The target is an Lcl C-terminal domain-containing protein from Sulfurovum sp. bin170, possibly one domain of the full protein.

Target sequence: MQTEVDKREIYQQRVEKIDHAKIRIDEIKAKVNSLEKELLEIKQLDRLFFCKDTVEKSRKTTIYKGDDILFVAELSYQRFPNYKIVTWEEANEYAKKLRIGGYNDWRLPTIEELERLLTKQSMKNSKRDSHYILRDFLEVMPQDSCFWSSTEENELYAWVVDFGKGYDYWRRKTLKYYAIYVRKT

The starting design was a 67-residue minibinder: MTRRQRRAVRRLFEANRAKLPERTQRRYEFRLANPGFPDADVVHDQLAILAGLSYGTDSPEYREALR

Structure prediction before any mutation:
């Protein structure tokens, strides 16, 4: 009968629409995955040479629950800190050899520059270690996240930041800590 | 930091505070105001700077603080 043929044709058209929609959804999912990979690569390059999200564009205009924080965005921070612990002298000598991004002007940060990475509240990384550090550095922090600055107290002592405890203090230059390096962008 | 250690740090800090950089003064002030803060293993470093200022770097007091 003609009515049953018409119903069958309508059903087949709807099935074809569903099949085309499924294919289109799969194509979109593949494209989303590809774009997410590209975004991650771009973010990794930014983090290697720049701490852009929090430093580059801010002057001191960040409002957070009763605090105003401004950043002057003139420095690039190495995001992958030195995984080898070093004395203060070794940290400064290593800066002279560093050529990340082809630049030769890397240096150990001052205590003030290192403190720009400190946060008021700690966060846990994927390894469940807590650090008082900007989110962009969280996953690259060593468990004992104590870092040299270039700032001396005297001939025996230099300042460090302990990102695990969220504060700074002076330590003997002969002790071994991590280093992270900066340059003027 | 024990009460005895805190008294020693306070006495030497007050005697020498004008000789210290401002950042260093703020750190001593913080530690003295927060005796429960977990930095007891750095008390010798706190005493060493102050002992060097009060007694000189050749003194027995300075050497003891560095031990």
């Amino acid at each position: 009968m003609q009515t049953e043929v018409d119903k069958r044709e309508i059903y087949q058209q709807r099935v074809e629409k569903i099949d085309h929609a499924k294919i289109r959804i799969d194509e979109i999912k593949a494209k989303v995955n590809s774009l997410e990979k590209e975004l991650l690569e771009i973010k990794q390059l930014d983090r290697l040479f720049f701490c852009k999200d929090t430093v580059e564009k801010s002057r001191k205009t960040t409002i957070y629950k009763g605090d105003d924080i401004l950043f002057v965005a003139e420095l690039s921070y190495q995001r992958f800190p030195n995984y080898k612990i070093v004395t203060w002298e070794e940290a400064n000598e290593y800066a002279k050899k560093l050529r990340i991004g082809g630049y030769n002007d890397w240096r150990l940060p001052t205590i003030e520059e290192l403190e720009r990475l400190l946060t008021k509240q700690s966060m846990k990384n994927s390894k469940r270690d807590s650090h008082y550090i900007l989110r962009d550095f969280l996953e690259v922090m060593p468990q004992d996240s104590c870092f040299w600055s270039s700032t001396e107290e005297n001939e025996l002592y230099a300042w460090v930041v302990d990102f695990g405890k969220g504060y700074d203090y002076w330590r003997r230059k002969t002790l071994k800590y991590y280093a992270i390096y900066v340059r003027k962008t | 930091m024990t009460r005895r250690q805190r008294r020693a740090v306070r006495r030497l800090f007050e005697a020498n505070r004008a000789k210290l950089p401002e950042r260093t003064q703020r750190r001593y002030e913080f530690r003295l105001a927060n005796p429960g803060f977990p930095d007891a293993d750095v008390v010798h470093d706190q005493l060493a700077i102050l002992a060097g200022l009060s007694y000189g770097t050749d003194s027995p007091e300075y050497r003891e603080a560095l031990r």

The target site centred on strands bearing Y157, W159 and Y167 through R172, together with helical I111, E112 and E115 and loop residues E153, N154 and K165. All structures and effects on binding described here were computed, not measured.

## Mutant 1: R23M/Q46L/I49M

The binder's R23 packed on target I111 and W159 and formed salt bridges with E112, E115 and D168. Its Q46 grazed target W170, and its I49 lay against E153, Y157 and W170. Predicted binding was far weaker than the starting design's, with no reliable pose. Losing the positive charge may have hurt, though no substitution was isolated.

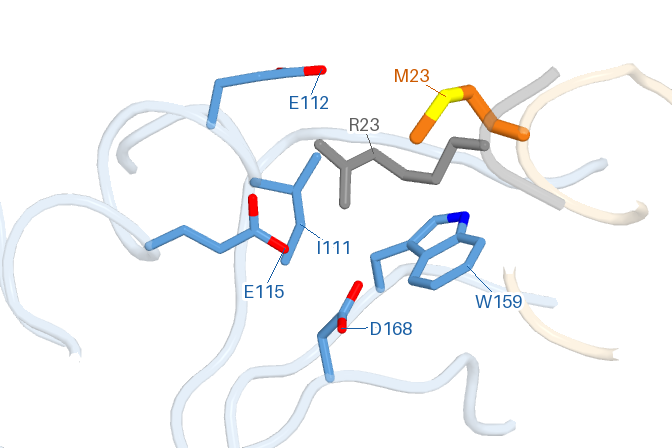
R23M overlaid on the earlier pose, with the old side chain gray, the new one orange and target I111, E112, E115, W159 and D168 blue. These views use one predicted model apiece and draw its polar contacts as dashes; only those that persist from model to model count as bonds in the text.

## Mutant 2: D41L

D41, in binder helix 3, barely reached target R171. The computed verdict was an improved binder, which became the working design. L41 packed on target Y169 and W170, and the binder's A40 gained contact with Y169. Leucine probably suited these aromatic rings better than a carboxylate, which is costly to bury.

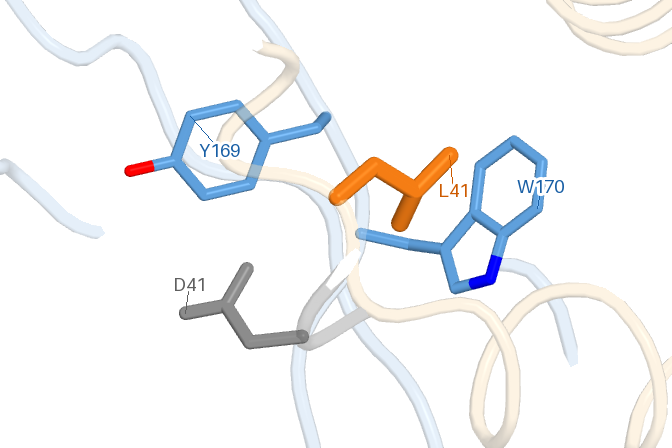
D41L beside target Y169 and W170, with the old binder overlaid on the new pose.

## Mutant 3: P21S/L41D/Y62F

The binder's P21 brushed target E153, its L41 covered Y169 and W170, and its Y62 touched L156. This mutant was predicted to fall far short of the working design and had no dependable pose. Reversing D41L probably contributed, but the starting design had docked with aspartate there.

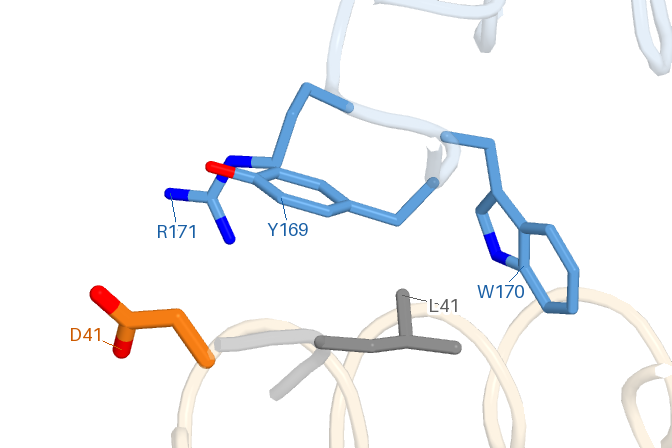
L41D overlaid on the earlier pose near target Y169, W170 and R171.

## Mutant 4: L20M/Q46S/I49V

Binder L20 and Q46 lightly touched target E153 and W170, respectively, while I49 packed on both and on Y157. Modelled binding was much weaker. V49 kept the same partners, S46 still grazed W170, and M20 made no lasting contact. The pose shifted: binder D39 paired with target K165, but binder R27 lost Y167, W170 and its hydrogen bond to the D168 backbone, perhaps explaining the decline.

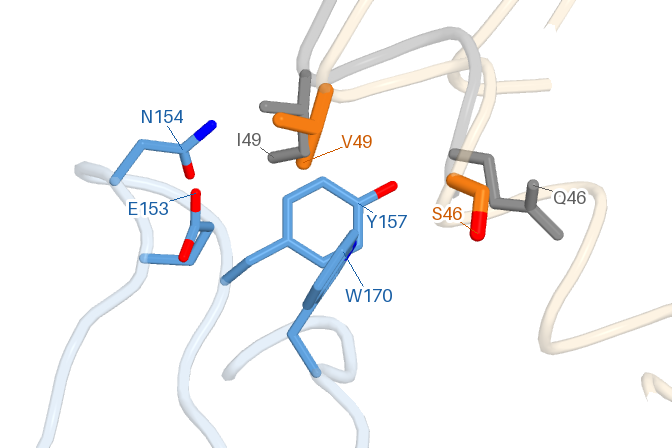
I49V and Q46S near target E153, N154, Y157 and W170.

## Mutant 5: R31L/F37L

The binder's R31 had no steady partner, and its loop residue F37 rested on target Y167. The predicted verdict was a severely impaired binder, without a convincing pose. Losing ring-to-ring packing was one possible cause.

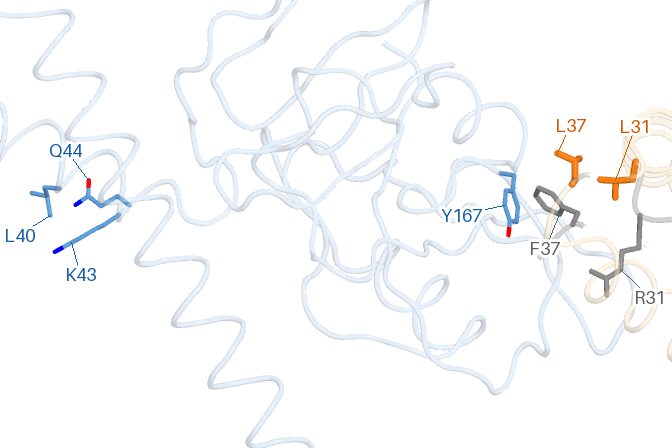
F37L and R31L with target L40, K43, Q44 and Y167.

## Mutant 6: R23K/R26E/P35E

Binder R23 engaged the target's acidic cluster, R26 touched target F50, and P35 made no regular contact. The mutant greatly underperformed the working design in prediction, and its placement was uncertain. Lysine kept the charge but lacked arginine's broad hydrogen-bonding group, and the added glutamates could have repelled the cluster.

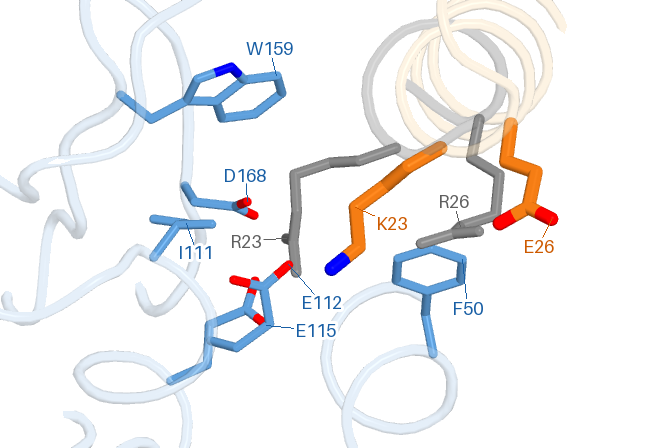
R23K and R26E overlaid on the earlier pose with target F50, I111, E112, E115, W159 and D168.

## Mutant 7: F37L

The binder's F37, lying on target Y167, was changed alone. Predicted binding was far weaker, and no trustworthy pose emerged. This substitution could thus account for mutant 5, suggesting that this working design relied on the larger ring.

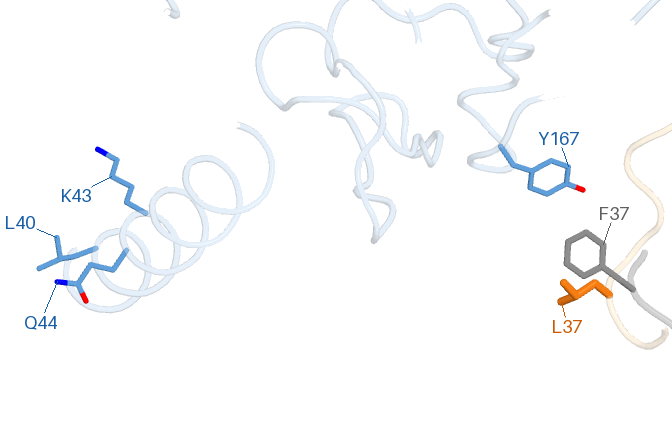
F37L with target L40, K43, Q44 and Y167.

## Mutant 8: T24W/V42E

Binder T24 hydrogen-bonded to target E153 and packed on W170, while V42 skimmed R171. The computed verdict was a much poorer binder with an unresolved pose. Tryptophan may have crowded the space and removed a useful hydroxyl, but V42E could also have been responsible.

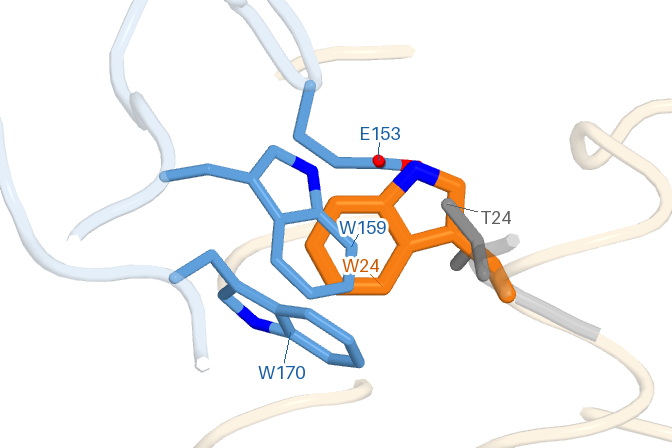
T24W overlaid on the earlier pose near target E153, W159 and W170.

## Mutant 9: L20W/R23F/L66Q

Binder L20 grazed target E153, R23 bridged the acidic cluster, and L66 packed on L156, Y157 and R172, also hydrogen-bonding to R172 through backbone. The mutant was predicted to perform far worse and could not be placed reliably. Phenylalanine could not supply salt bridges, one of several possible causes.

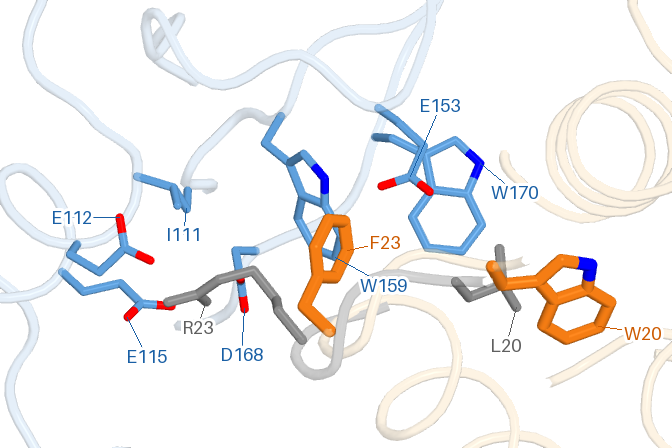
R23F and L20W overlaid on the earlier pose with target I111, E112, E115, E153, W159, D168 and W170.

## Mutant 10: L20K/D39M/A40L

Binder L20 sat at the edge of target E153, and D39 hydrogen-bonded to Y167. Binder A40 packed on target K165 and Y169, with a backbone hydrogen bond to Y167. Expected binding fell sharply, leaving no credible pose. A lost polar contact or crowding at position 40 might explain this.

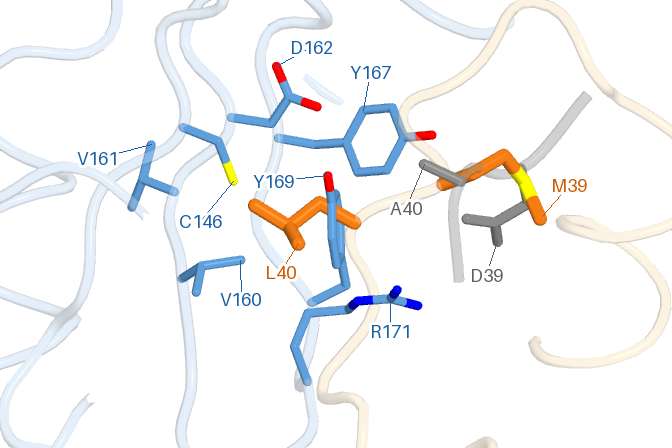
A40L and D39M overlaid on the earlier pose near target Y167, Y169 and R171.

## Mutant 11: H44Q/Y62N

The binder's H44 just reached target Y157, and its Y62 packed on L156. The modelled verdict was a greatly impaired binder with no settled pose. These peripheral contacts did not readily explain the loss.

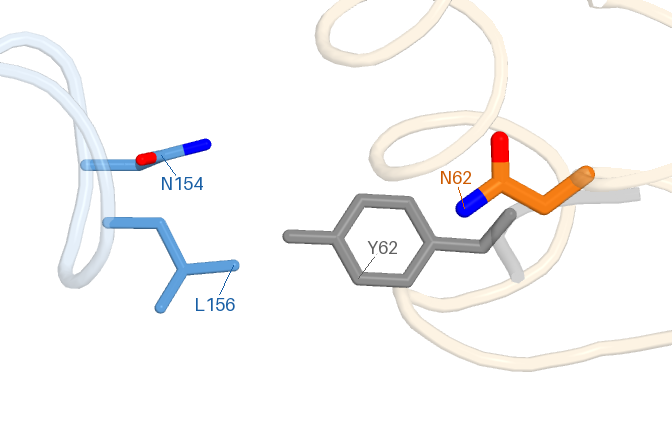
Y62N overlaid on the earlier pose near target N154 and L156.

## Mutant 12: G36Q

Binder loop residue G36 had no consistent target contact. The mutant trailed far behind the working design in prediction, and its docking was uncertain. Contacts offered no explanation, though the loop may have needed a backbone shape accessible to glycine.

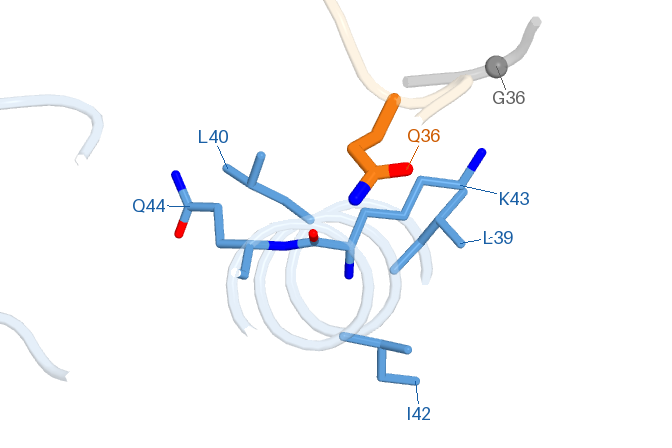
G36Q overlaid on the earlier pose with target L39, L40, I42, K43 and Q44.

## Mutant 13: R23L

Binder R23, packed on target I111 and W159 and paired with E112, E115 and D168, was replaced alone. Computed binding was much weaker, with no reliable pose. This isolated the arginine's importance and suggested that hydrophobic packing could not replace its salt bridges.

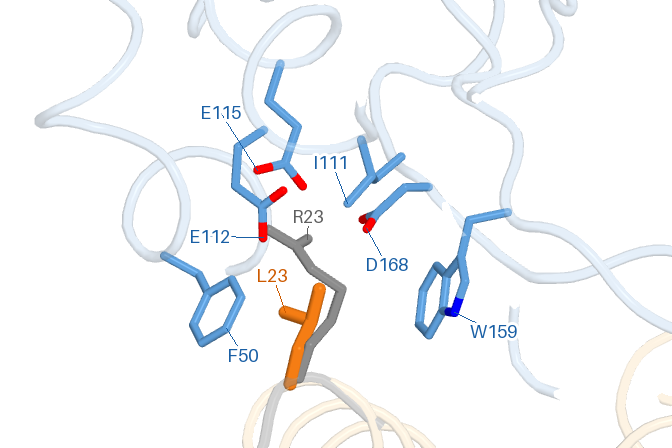
R23L overlaid on the earlier pose with target F50, I111, E112, E115, W159 and D168.

## Mutant 14: R31L/I49V

Binder R31 lacked a steady contact, while I49 packed on target E153, Y157 and W170. The predicted verdict was an improved binder, and both substitutions were carried forward.

Neither position changed partners, but the pose shifted. Binder R23 gained packing on target E112, V42 reached Y169, and Q46 hydrogen-bonded to the W170 backbone. Binder R27 and D39 lost contacts with target Y167, and A40 left Y169. The smaller valine may have allowed this reseating, though neither substitution was tested alone and each had appeared in a weaker mutant.

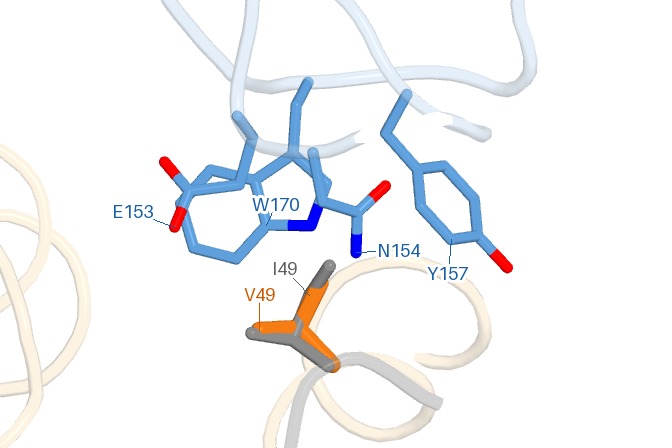
I49V near target E153, N154, Y157 and W170.

## Mutant 15: R27H/F37L/Y62N

Binder R27 packed on target W159, D168 and W170, with a salt bridge to D168 and a hydrogen bond to its backbone. Binder F37 lay on target Y167, and Y62 now only brushed Y157. The mutant outperformed the working design in prediction and replaced it.

H27 packed on target W159, Y169 and W170, L37 retained Y167, and N62 had no steady partner. Binder F30 gained target Y167, while R23 lost packing on E112 and V49 left E153. Histidine's ring may have suited the aromatic surface, and F30 may have compensated for F37L, which had been harmful earlier. No single substitution could be credited.

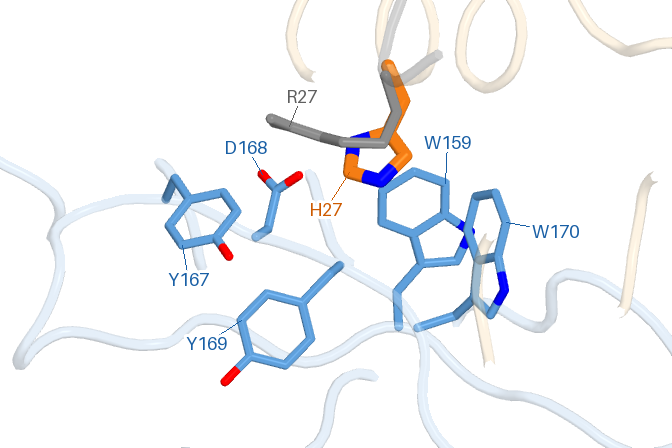
R27H with target W159, Y167, D168, Y169 and W170.

## Mutant 16: L37N

The binder's L37 packed on target Y167. Predicted binding was far weaker, without a dependable pose. Short, polar asparagine probably covered the tyrosine ring poorly.

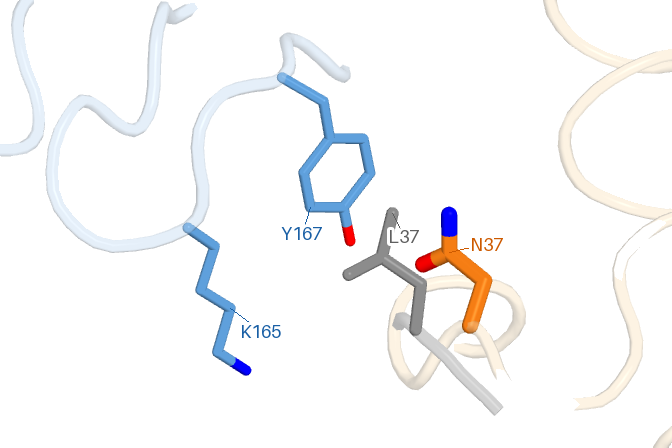
L37N overlaid on the earlier pose near target K165 and Y167.

## Mutant 17: R23V/P38I/D45M

Binder R23 held the acidic cluster, and P38 grazed target Y167. Binder D45 packed on target Y157 and R171, formed a salt bridge with R171 and made a backbone hydrogen bond to W170. The computed verdict was a much poorer binder that could not be placed with confidence. Losing charge pairs at both 23 and 45 was the likely cause, although their shares were unknown.

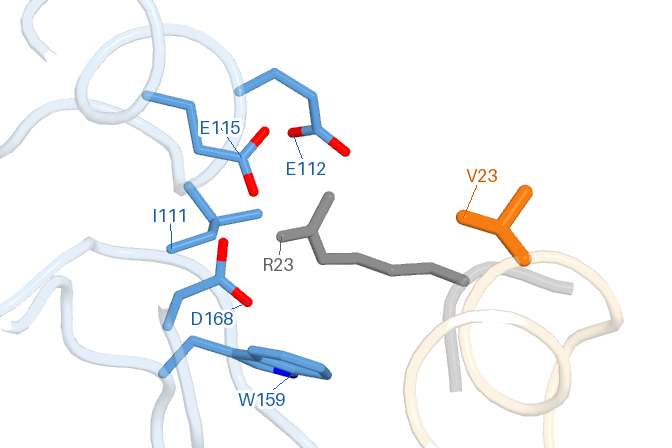
R23V overlaid on the earlier pose with target I111, E112, E115, W159 and D168.

## Mutant 18: L37M

Binder L37 rested against target Y167. The mutant was predicted to perform like the working design, which was retained. M37 kept that packing and added a backbone hydrogen bond to target K165, without evident benefit. Either hydrophobic side chain seemed adequate here.

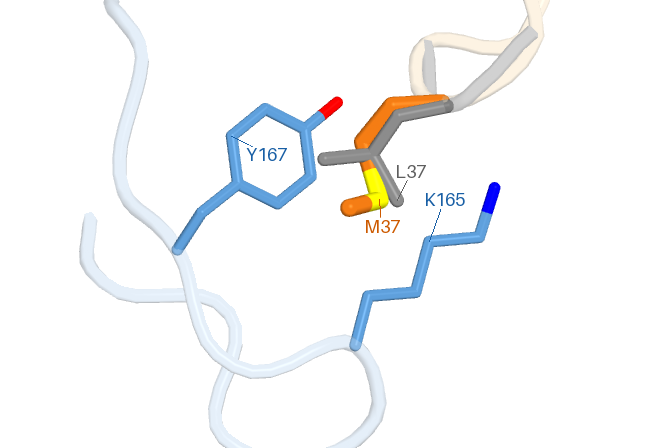
L37M near target K165 and Y167.

## What the predictions favored

The best design was mutant 15, carrying R27H/R31L/F37L/D41L/I49V/Y62N. It had a confidently modelled interface and was predicted to bind far better than the start.

Final sequence: MTRRQRRAVRRLFEANRAKLPERTQRHYEFLLANPGLPDALVVHDQLAVLAGLSYGTDSPENREALR

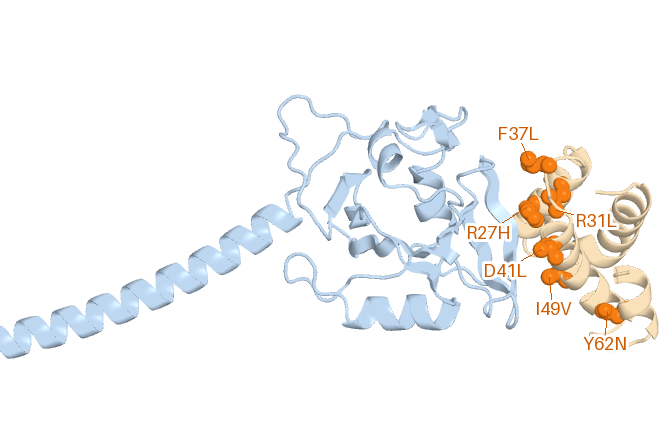
The final complex, with the target pale blue, the binder pale orange and side chains differing from the start as orange spheres.

The predictions favored charge pairs around a well-covered aromatic surface. Binder R23 met target E112, E115 and D168, and every mutant replacing it fared far worse. Binder D45 and D39 paired with target R171 and K165, while T24 and Q46 hydrogen-bonded to E153 and the W170 backbone. These four were changed only in combinations, so their individual value remained uncertain.

The target's rings took aromatic or hydrophobic partners: binder H27 on W159, Y169 and W170, Y28 on W170, F30 and L37 on Y167, V42 on Y169, and V49 on Y157 and W170. Leucine was favored over aspartate at binder position 41, although it was not among the final design's main contacts. Position 37 needed a hydrophobic side chain, with leucine or methionine sufficing only in the later background. The predictions argued against replacing the binder's R23 or G36, putting asparagine at 37, or assuming that a substitution would behave alike in different backgrounds.